Substitutions in a minibinder against 2-pyrone-4,6-dicarboxylic acid hydrolase

The target is 2-pyrone-4,6-dicarboxylic acid hydrolase from Burkholderiales.

Target sequence: MVERARLAEGGGWDCHFHVFDASRYTLAAGSAYQPEDASLAAFRGVCRARGIGRAVLVHPSVYGADHSSYEDALAANGDWLRGVAVVYPDEATTPDARIEHWDLLGTAGTRINRLFPGAPQHPERIVERVKPFGWHVQVLTDIVEDIGLVRRIAARDVPVVVDHFGHHPHAQLLRSAGWQDLIALVREGAAWVKLSAPYRVGAQGPAWPGAQALVDQLVQANPRQLVWGSDWPHPPDHRHPFPAPDQAAIGATIAQWLPDAQLRRQVMELNPLRLYGGTRAAGR

Starting binder sequence: MIEEFNEEFLKDKSPQERKIIEKDFEAFKKNPEELMDGTEDLTEEELVKRYRRRMELFLEDPWQ

Modelled complex:
Amino acid sequence: MVERARLAEGGGWDCHFHVFDASRYTLAAGSAYQPEDASLAAFRGVCRARGIGRAVLVHPSVYGADHSSYEDALAANGDWLRGVAVVYPDEATTPDARIEHWDLLGTAGTRINRLFPGAPQHPERIVERVKPFGWHVQVLTDIVEDIGLVRRIAARDVPVVVDHFGHHPHAQLLRSAGWQDLIALVREGAAWVKLSAPYRVGAQGPAWPGAQALVDQLVQANPRQLVWGSDWPHPPDHRHPFPAPDQAAIGATIAQWLPDAQLRRQVMELNPLRLYGGTRAAGR
Amino acid sequence: MIEEFNEEFLKDKSPQERKIIEKDFEAFKKNPEELMDGTEDLTEEELVKRYRRRMELFLEDPWQ
């Protein structure tokens, strides 16, 4: 019986961040973009400033199938990190033994990025491959266009986690059939939502009022299905209609979106423990 | 009708960006449901519009 690395006690969770190191890790073939370096040490400093003790490393799509950056980070940091990998549908690219290895490193799910050219295809096959390991499926997509994928994953009795509110401009999102369907899935406990990256739904900082409206409806629907994420290190200024997110303004969303202490503990501590904490193997 | 992606969309993209988009578009043409849901009832024009939107979102956040 092999057990996942044990989490340190206490602290809130940042459920979505990436790291990049161009000197050590090679981007997937044909990538048009080189992210700026963003070290785990720098991220940990941000976490300390926010009182966050645990985090979820999401494998970035620009590394493709090469998980060496992901594996190195988790192997050395299992006491405070969990992960979300990117499993490919074919055995040759992602062998089952690799999925098992990632599970032992603290991986709790796999991400399906519907927006990234060259990302793995065949979403139902990916779900089939990870369901036996007890993983959830995290989806980056525009849910106004693609809510059907979220429904199909949920229908397979696998938790589905929707990234960044569903990644559609917030005013249009709120009025869409896709949002109403997502709210219903959240109410039922079938879907989860990451409260993260308000700039990806076109909300304007530093107060992010458009994102607040989305949070309010999600909390009303089911506060037990929500987690917070920073989306660190964020996109650079030149790619957005707004300045790069101020670290303080991103951190302030915790109190702004979750003003009640009991709600804040639910979203920042209890929910992530349920979604990412895992079951101890000794308790079989 | 969806044999080539809209040149107006591509005109201000780098050669590397054009290559990425065109390769992904070939995958889309073969099986649109693999890249986005609910495409079976869409006209060709609607399919191209949704593909364009997907690429716009990618280009705004190309490392996620």

All structures and binding outcomes here are computed predictions, not measurements.

The first candidate changes binder Glu34 to Lys and Asp37 to Asn. Judged against the starting design, the pair confers greatly diminished predicted binding. Both residues lie in a loop, where Glu34 hydrogen bonds to target Arg114 and His122, and Asp37 forms a salt bridge with target Arg152. The candidate cannot be placed reliably on the target. Removing negative charge near these arginines may be responsible, although the two effects cannot be separated.

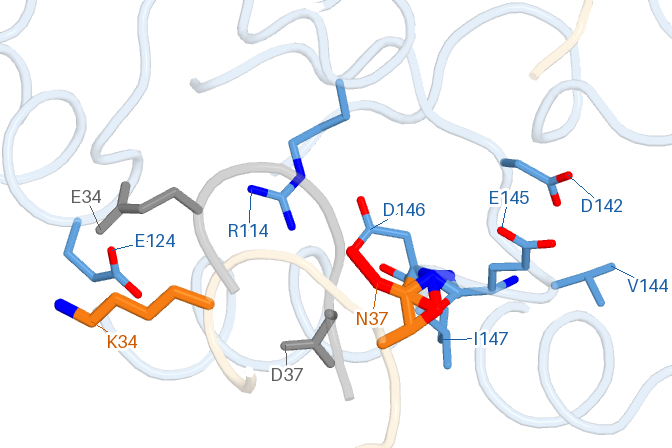
Glu34 to Lys and Asp37 to Asn near target Arg114, Glu145 and Asp146, with old side chains in gray, new ones in orange and target residues in blue. Here and below, any dashes link polar atoms that lie close in one sampled model; the text follows the consensus of the predictions, so the two can differ.

The candidate with Met36 to Glu and Glu60 to Leu looks like a step backward in the prediction. Met36, in the loop, only grazes target Arg114 and Asp146, as Glu60 in helix 3 does target His240. No dependable model of the new complex emerges, and these marginal contacts do not explain why.

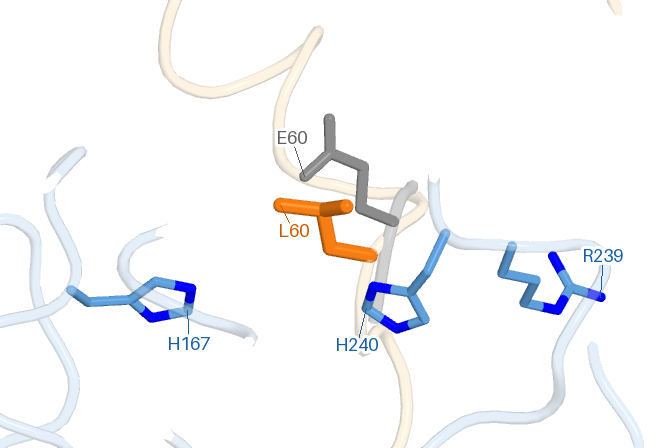
Glu60 to Leu, overlaid on the earlier design's pose, with target His167, Arg239 and His240.

For Leu35 to Tyr, the computed binding call is an improvement on the starting design. The loop leucine hardly reaches target Arg114 and Gln121, whereas tyrosine rests against Gln121. The longer aromatic side chain probably spans a gap that leucine leaves open. Tyr35 is carried forward.

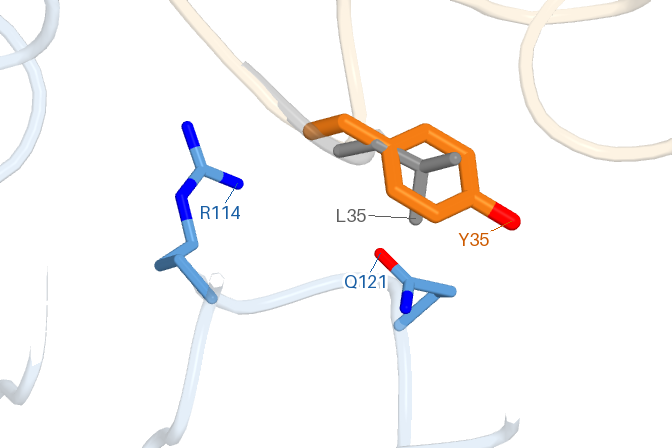
Leu35 to Tyr with target Arg114 and Gln121.

Combining Phe58 to Trp with Trp63 to Tyr is predicted to be favorable for binding. In helix 3, Trp58 keeps the contacts of phenylalanine with the hydrophobic target stretch Leu115, Phe116 and Pro117, but not with Tyr33. In the binder's tail, Tyr63 still meets target Phe20, Pro35 and Pro236, exchanges packing against Val62 and Pro235 for Tyr33 and Gln34, and adds a main-chain hydrogen bond with Val62. The resized rings may fit well enough to offset hydrogen bonds lost at binder Asp37, but neither can be credited alone. Both are kept.

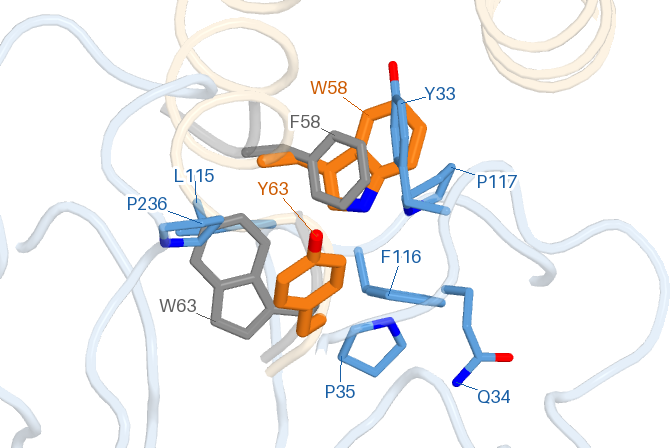
Phe58 to Trp and Trp63 to Tyr with target Tyr33, Pro35, Leu115, Phe116, Pro117 and Pro236.

What Ile20 to Glu produces is much weaker predicted binding than that of the best design so far. Ile20, in helix 2, lies against target Ala32 and Pro117, and with glutamate the binder has no well-defined placement. These nonpolar neighbors presumably offer a carboxylate nothing in return for the water it must shed. Ile20 stays.

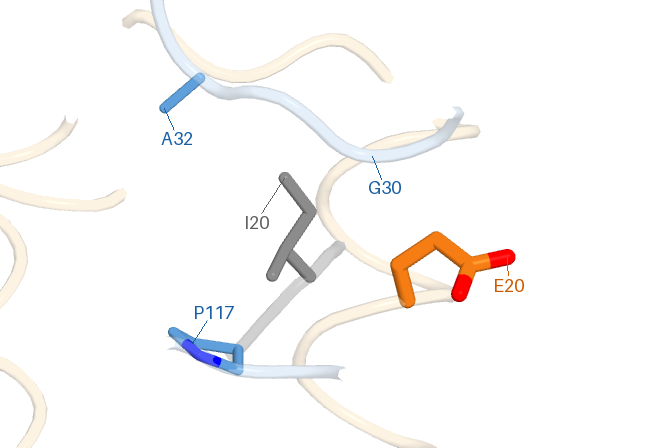
Ile20 to Glu with target Gly30, Ala32 and Pro117.

Checked in silico, Tyr63 to Gln makes no appreciable difference. Glutamine retains the contacts with target Phe20, Pro35 and Pro236, loses those with Tyr33, Gln34 and Val62, and hydrogen bonds to the backbone of target His234. The new polar contact may compensate for the missing ring. The best design so far keeps Tyr63.

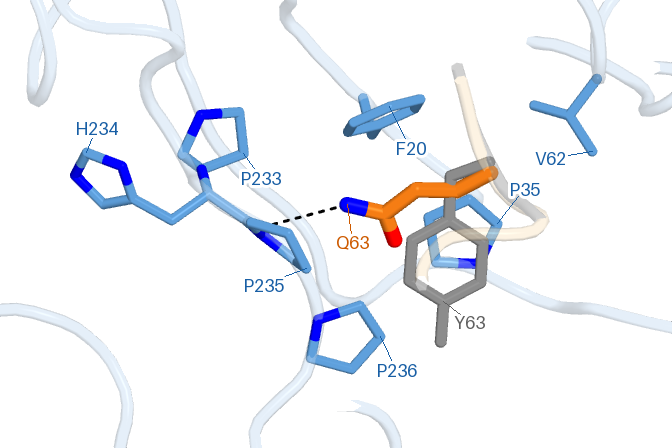
Tyr63 to Gln with target Phe20, Pro35, His234 and Pro236.

Judged against the best design so far, reverting Tyr35 to Leu confers diminished predicted binding. In this background Tyr35 lies against target Pro120 and hydrogen bonds through its backbone to target Arg114, while leucine meets target Gln121 instead. Binder Glu34 and Asp37 regain hydrogen bonds, apparently without making up the loss. The result supports the earlier preference for the larger ring, and Tyr35 remains.

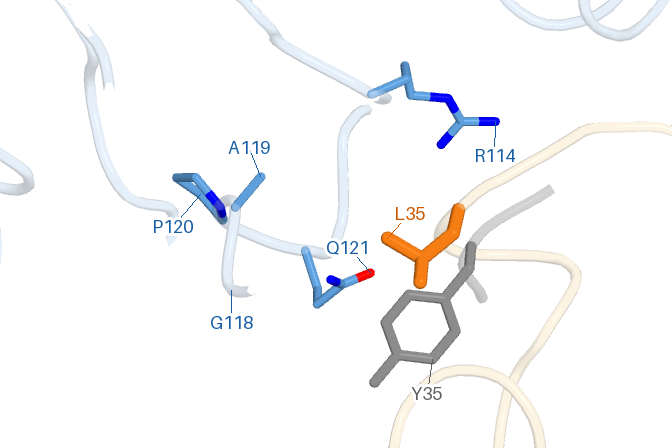
Tyr35 to Leu with target Arg114, Pro120 and Gln121.

The candidate carrying Gln16 to Met and Ile20 to Leu looks like a setback when modelled. Both original helix 2 residues sit against target Ala32, and Ile20 also against Pro117. Met16 merely brushes target Ser31 and Ala32, and Leu20 skims Gly30 and Pro117. Hydrophobicity alone seems insufficient here without a matching shape, though either substitution could account for the loss.

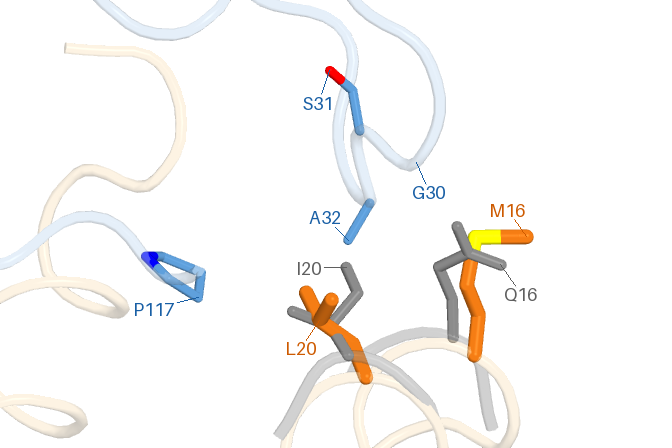
Gln16 to Met and Ile20 to Leu with target Gly30, Ser31, Ala32 and Pro117.

For Tyr35 to Leu together with Asp61 to Glu, the computed call is greatly weakened binding. Asp61, in the tail, forms a salt bridge with target Arg200 and touches Pro235, and Tyr35 contacts target Pro120. The candidate yields no trustworthy arrangement. Because Leu35 alone costs less, the extra methylene of glutamate probably adds to the damage, perhaps by displacing the charge.

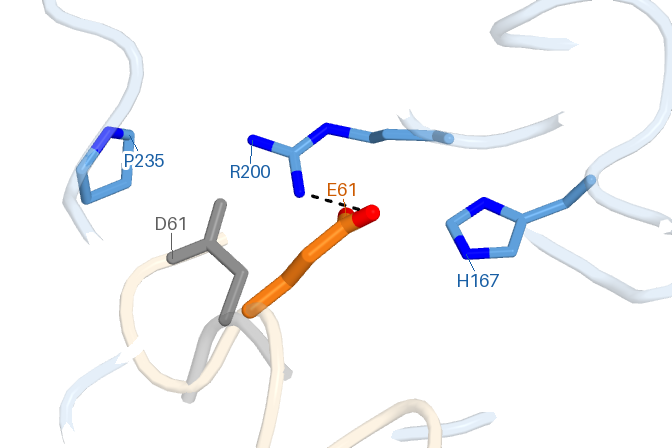
Asp61 to Glu with target His167, Arg200 and Pro235.

Pairing Glu17 to Arg with Ile20 to Val is predicted to be strongly unfavorable for binding. Glu17, in helix 2, hydrogen bonds to target Tyr33 and forms a salt bridge with target Arg239. Arg17 loses both and scarcely meets the tyrosine. The smaller Val20 keeps target Pro117 but lets go of Ala32, as does binder Gln16. Charge reversal near an arginine and reduced packing may both contribute.

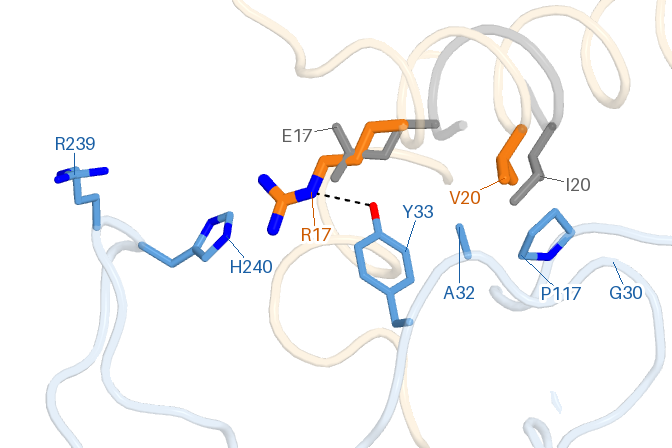
Glu17 to Arg and Ile20 to Val with target Ala32, Tyr33, Pro117 and Arg239.

What Leu59 to Phe and Gln64 to His produce together is far weaker modelled binding. Leu59, in helix 3, has only glancing contact with target Tyr33 and Arg239. The terminal Gln64 lies against target His18 and Leu140 and hydrogen bonds to Ser61, Arg111 and Asn113. The new complex is too uncertain to describe, but a rigid ring may be hard to accommodate at one or both positions.

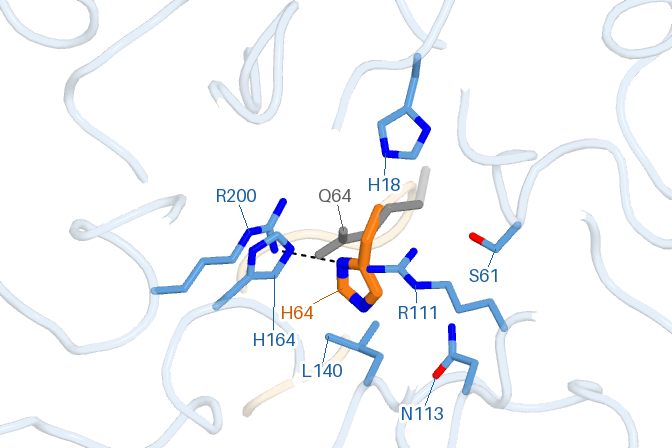
Gln64 to His with target His18, Ser61, Arg111, Asn113 and Leu140.

Checked in silico, Leu59 to His looks like a large downgrade. Like leucine, histidine only grazes target Arg239, so local contacts do not explain the size of the effect. Elsewhere, binder Gln16 loses target Ala32 and binder Glu17 loses its hydrogen bond to target Tyr33, while the loop contacts rearrange. Leu59 may therefore help to hold helix 2 in position, and it is retained.

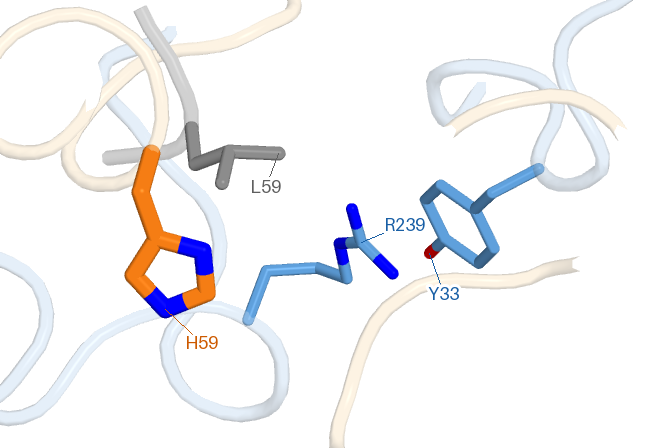
Leu59 to His with target Tyr33 and Arg239.

Judged against the best design so far, Tyr63 to Phe confers essentially no change in predicted binding. Phenylalanine reproduces the packing with target Phe20, Tyr33, Gln34, Pro35 and Pro236, as well as the main-chain hydrogen bond with Val62. The hydroxyl thus appears dispensable, but with nothing gained, Tyr63 stays.

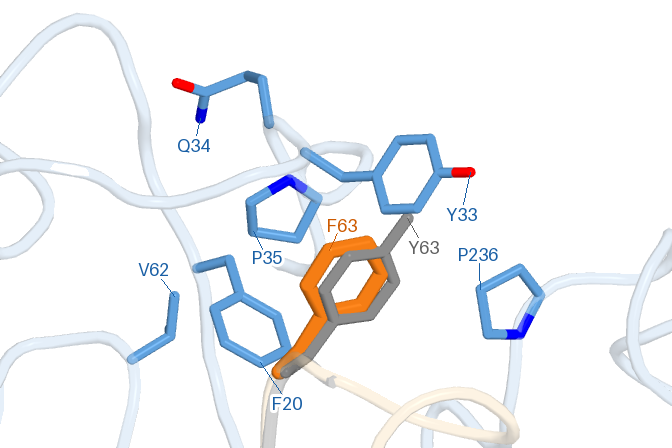
Tyr63 to Phe with target Phe20, Tyr33, Gln34, Pro35, Val62 and Pro236.

The candidate with Glu34 to Arg and Arg54 to Gln looks like a long step backward in the prediction. Glu34 rests on target Pro120. Arg54, in helix 3, lies along target Leu115 and hydrogen bonds to the backbone of Arg114 and Phe116. No reliable binding mode is found after the change. The shorter glutamine may fail to reach those backbone groups, although the charge reversal in the loop could also matter.

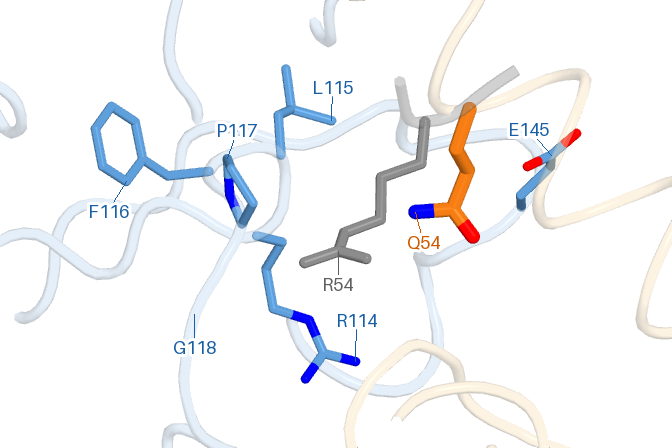
Arg54 to Gln, overlaid on the earlier design's pose, with target Arg114, Leu115 and Phe116.

For Arg54 to Val alone, the computed call is weakened binding. Valine preserves the contact with target Leu115, but its side chain cannot donate hydrogen bonds, and those to target Arg114 and Phe116 disappear. New bonds from binder Glu34 to target Arg114 and His122 do not rescue the candidate. Arginine seems to be useful for its polar tip as well as its packing, and it is kept.

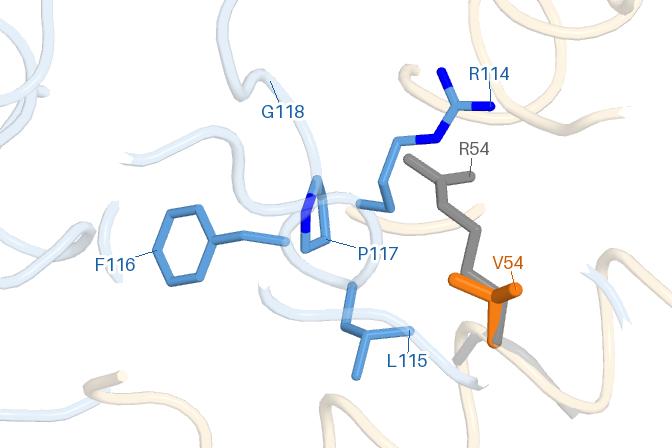
Arg54 to Val with target Arg114, Leu115 and Phe116.

Combining Phe5 to Leu with Gln64 to Gly is predicted to be favorable for binding. Binder position 5, in a loop, has no persistent target contact with either side chain. Gly64 gives up the contacts of glutamine with target His18, Ser61, Asn113 and Leu140, and bonds to Arg111 through its backbone. Meanwhile, target Arg239 gains salt bridges with binder Asp12 and Glu56 and loses the one with Glu17. A smaller terminus may let the binder settle differently, or Leu5 may adjust its fold; the contacts do not decide between these readings. Both substitutions are carried forward.

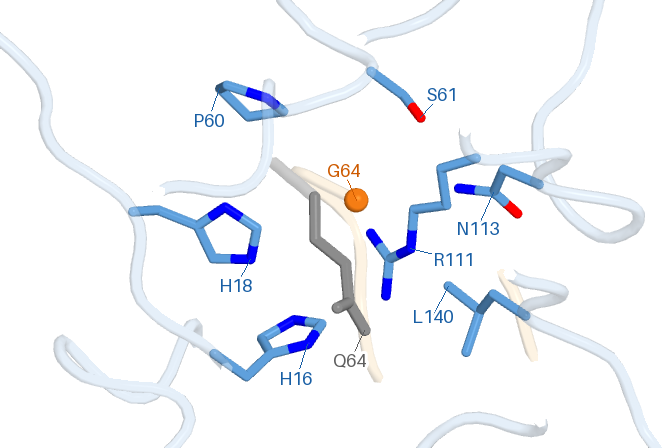
Gln64 to Gly with target His18, Ser61, Arg111, Asn113 and Leu140.

What Gln16 to Lys and Glu60 to Met produce is essentially unaltered predicted binding. Lys16 stays against target Ala32 and adds a hydrogen bond to the backbone of Ser31. Met60 keeps a backbone hydrogen bond to target Arg200, adds packing against it, and removes a negative charge near target Asp237. These apparent gains bring no clear net benefit, and neither substitution is adopted.

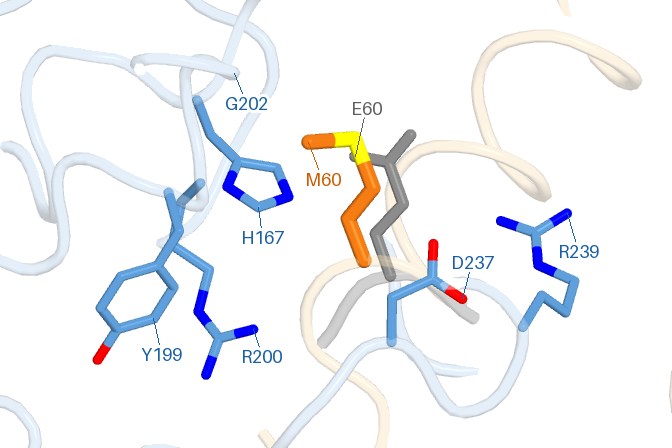
Glu60 to Met with target His167, Arg200, Asp237 and Arg239.

The best design overall carries Phe5 to Leu, Leu35 to Tyr, Phe58 to Trp, Trp63 to Tyr and Gln64 to Gly. It is predicted to bind far better than the starting design, and its interface is modelled with confidence.

Final binder sequence: MIEELNEEFLKDKSPQERKIIEKDFEAFKKNPEEYMDGTEDLTEEELVKRYRRRMELWLEDPYG

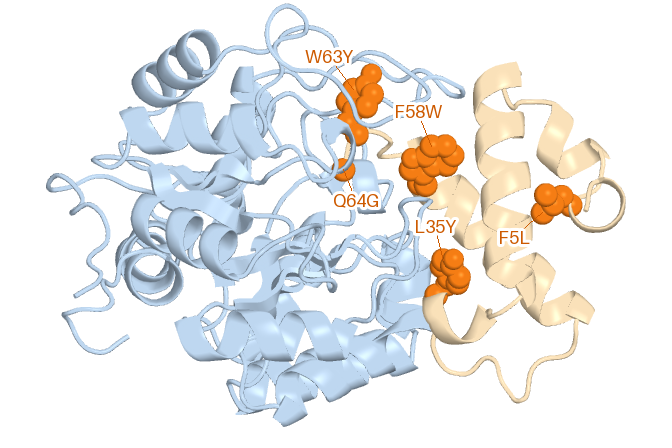
The whole final complex, with the target in pale blue, the binder in pale orange and side chains that differ from the start as orange spheres.

The predictions favor a binder that covers the target loop from Arg114 to Pro120 with closely fitting side chains. On the binder, these are Ile20 against target Ala32 and Pro117, Tyr35 against target Pro120, an aromatic residue at position 58 over target Leu115 to Pro117, and Arg54 bonded to the target backbone. The preferences for Tyr35 and Arg54, and against Glu20, rest on single substitutions. Salt bridges surround this packing, including those from binder Asp37 to target Arg152 and from binder Asp61 to target Arg200, while binder Glu17 hydrogen bonds to target Tyr33. These acids are tested only in paired substitutions.

In the binder's tail, the predictions accept Tyr, Phe or Gln at position 63 against target Phe20, Pro35 and Pro236, and favor Gly64 in combination with Leu5. They disfavor glutamate at position 20, leucine at 35, valine at 54 and histidine at 59, even though the last makes little direct contact. Every candidate that puts a positive residue in place of binder Glu17 or Glu34 is also predicted to bind much more weakly, so these reversals are best avoided, although none is tested alone.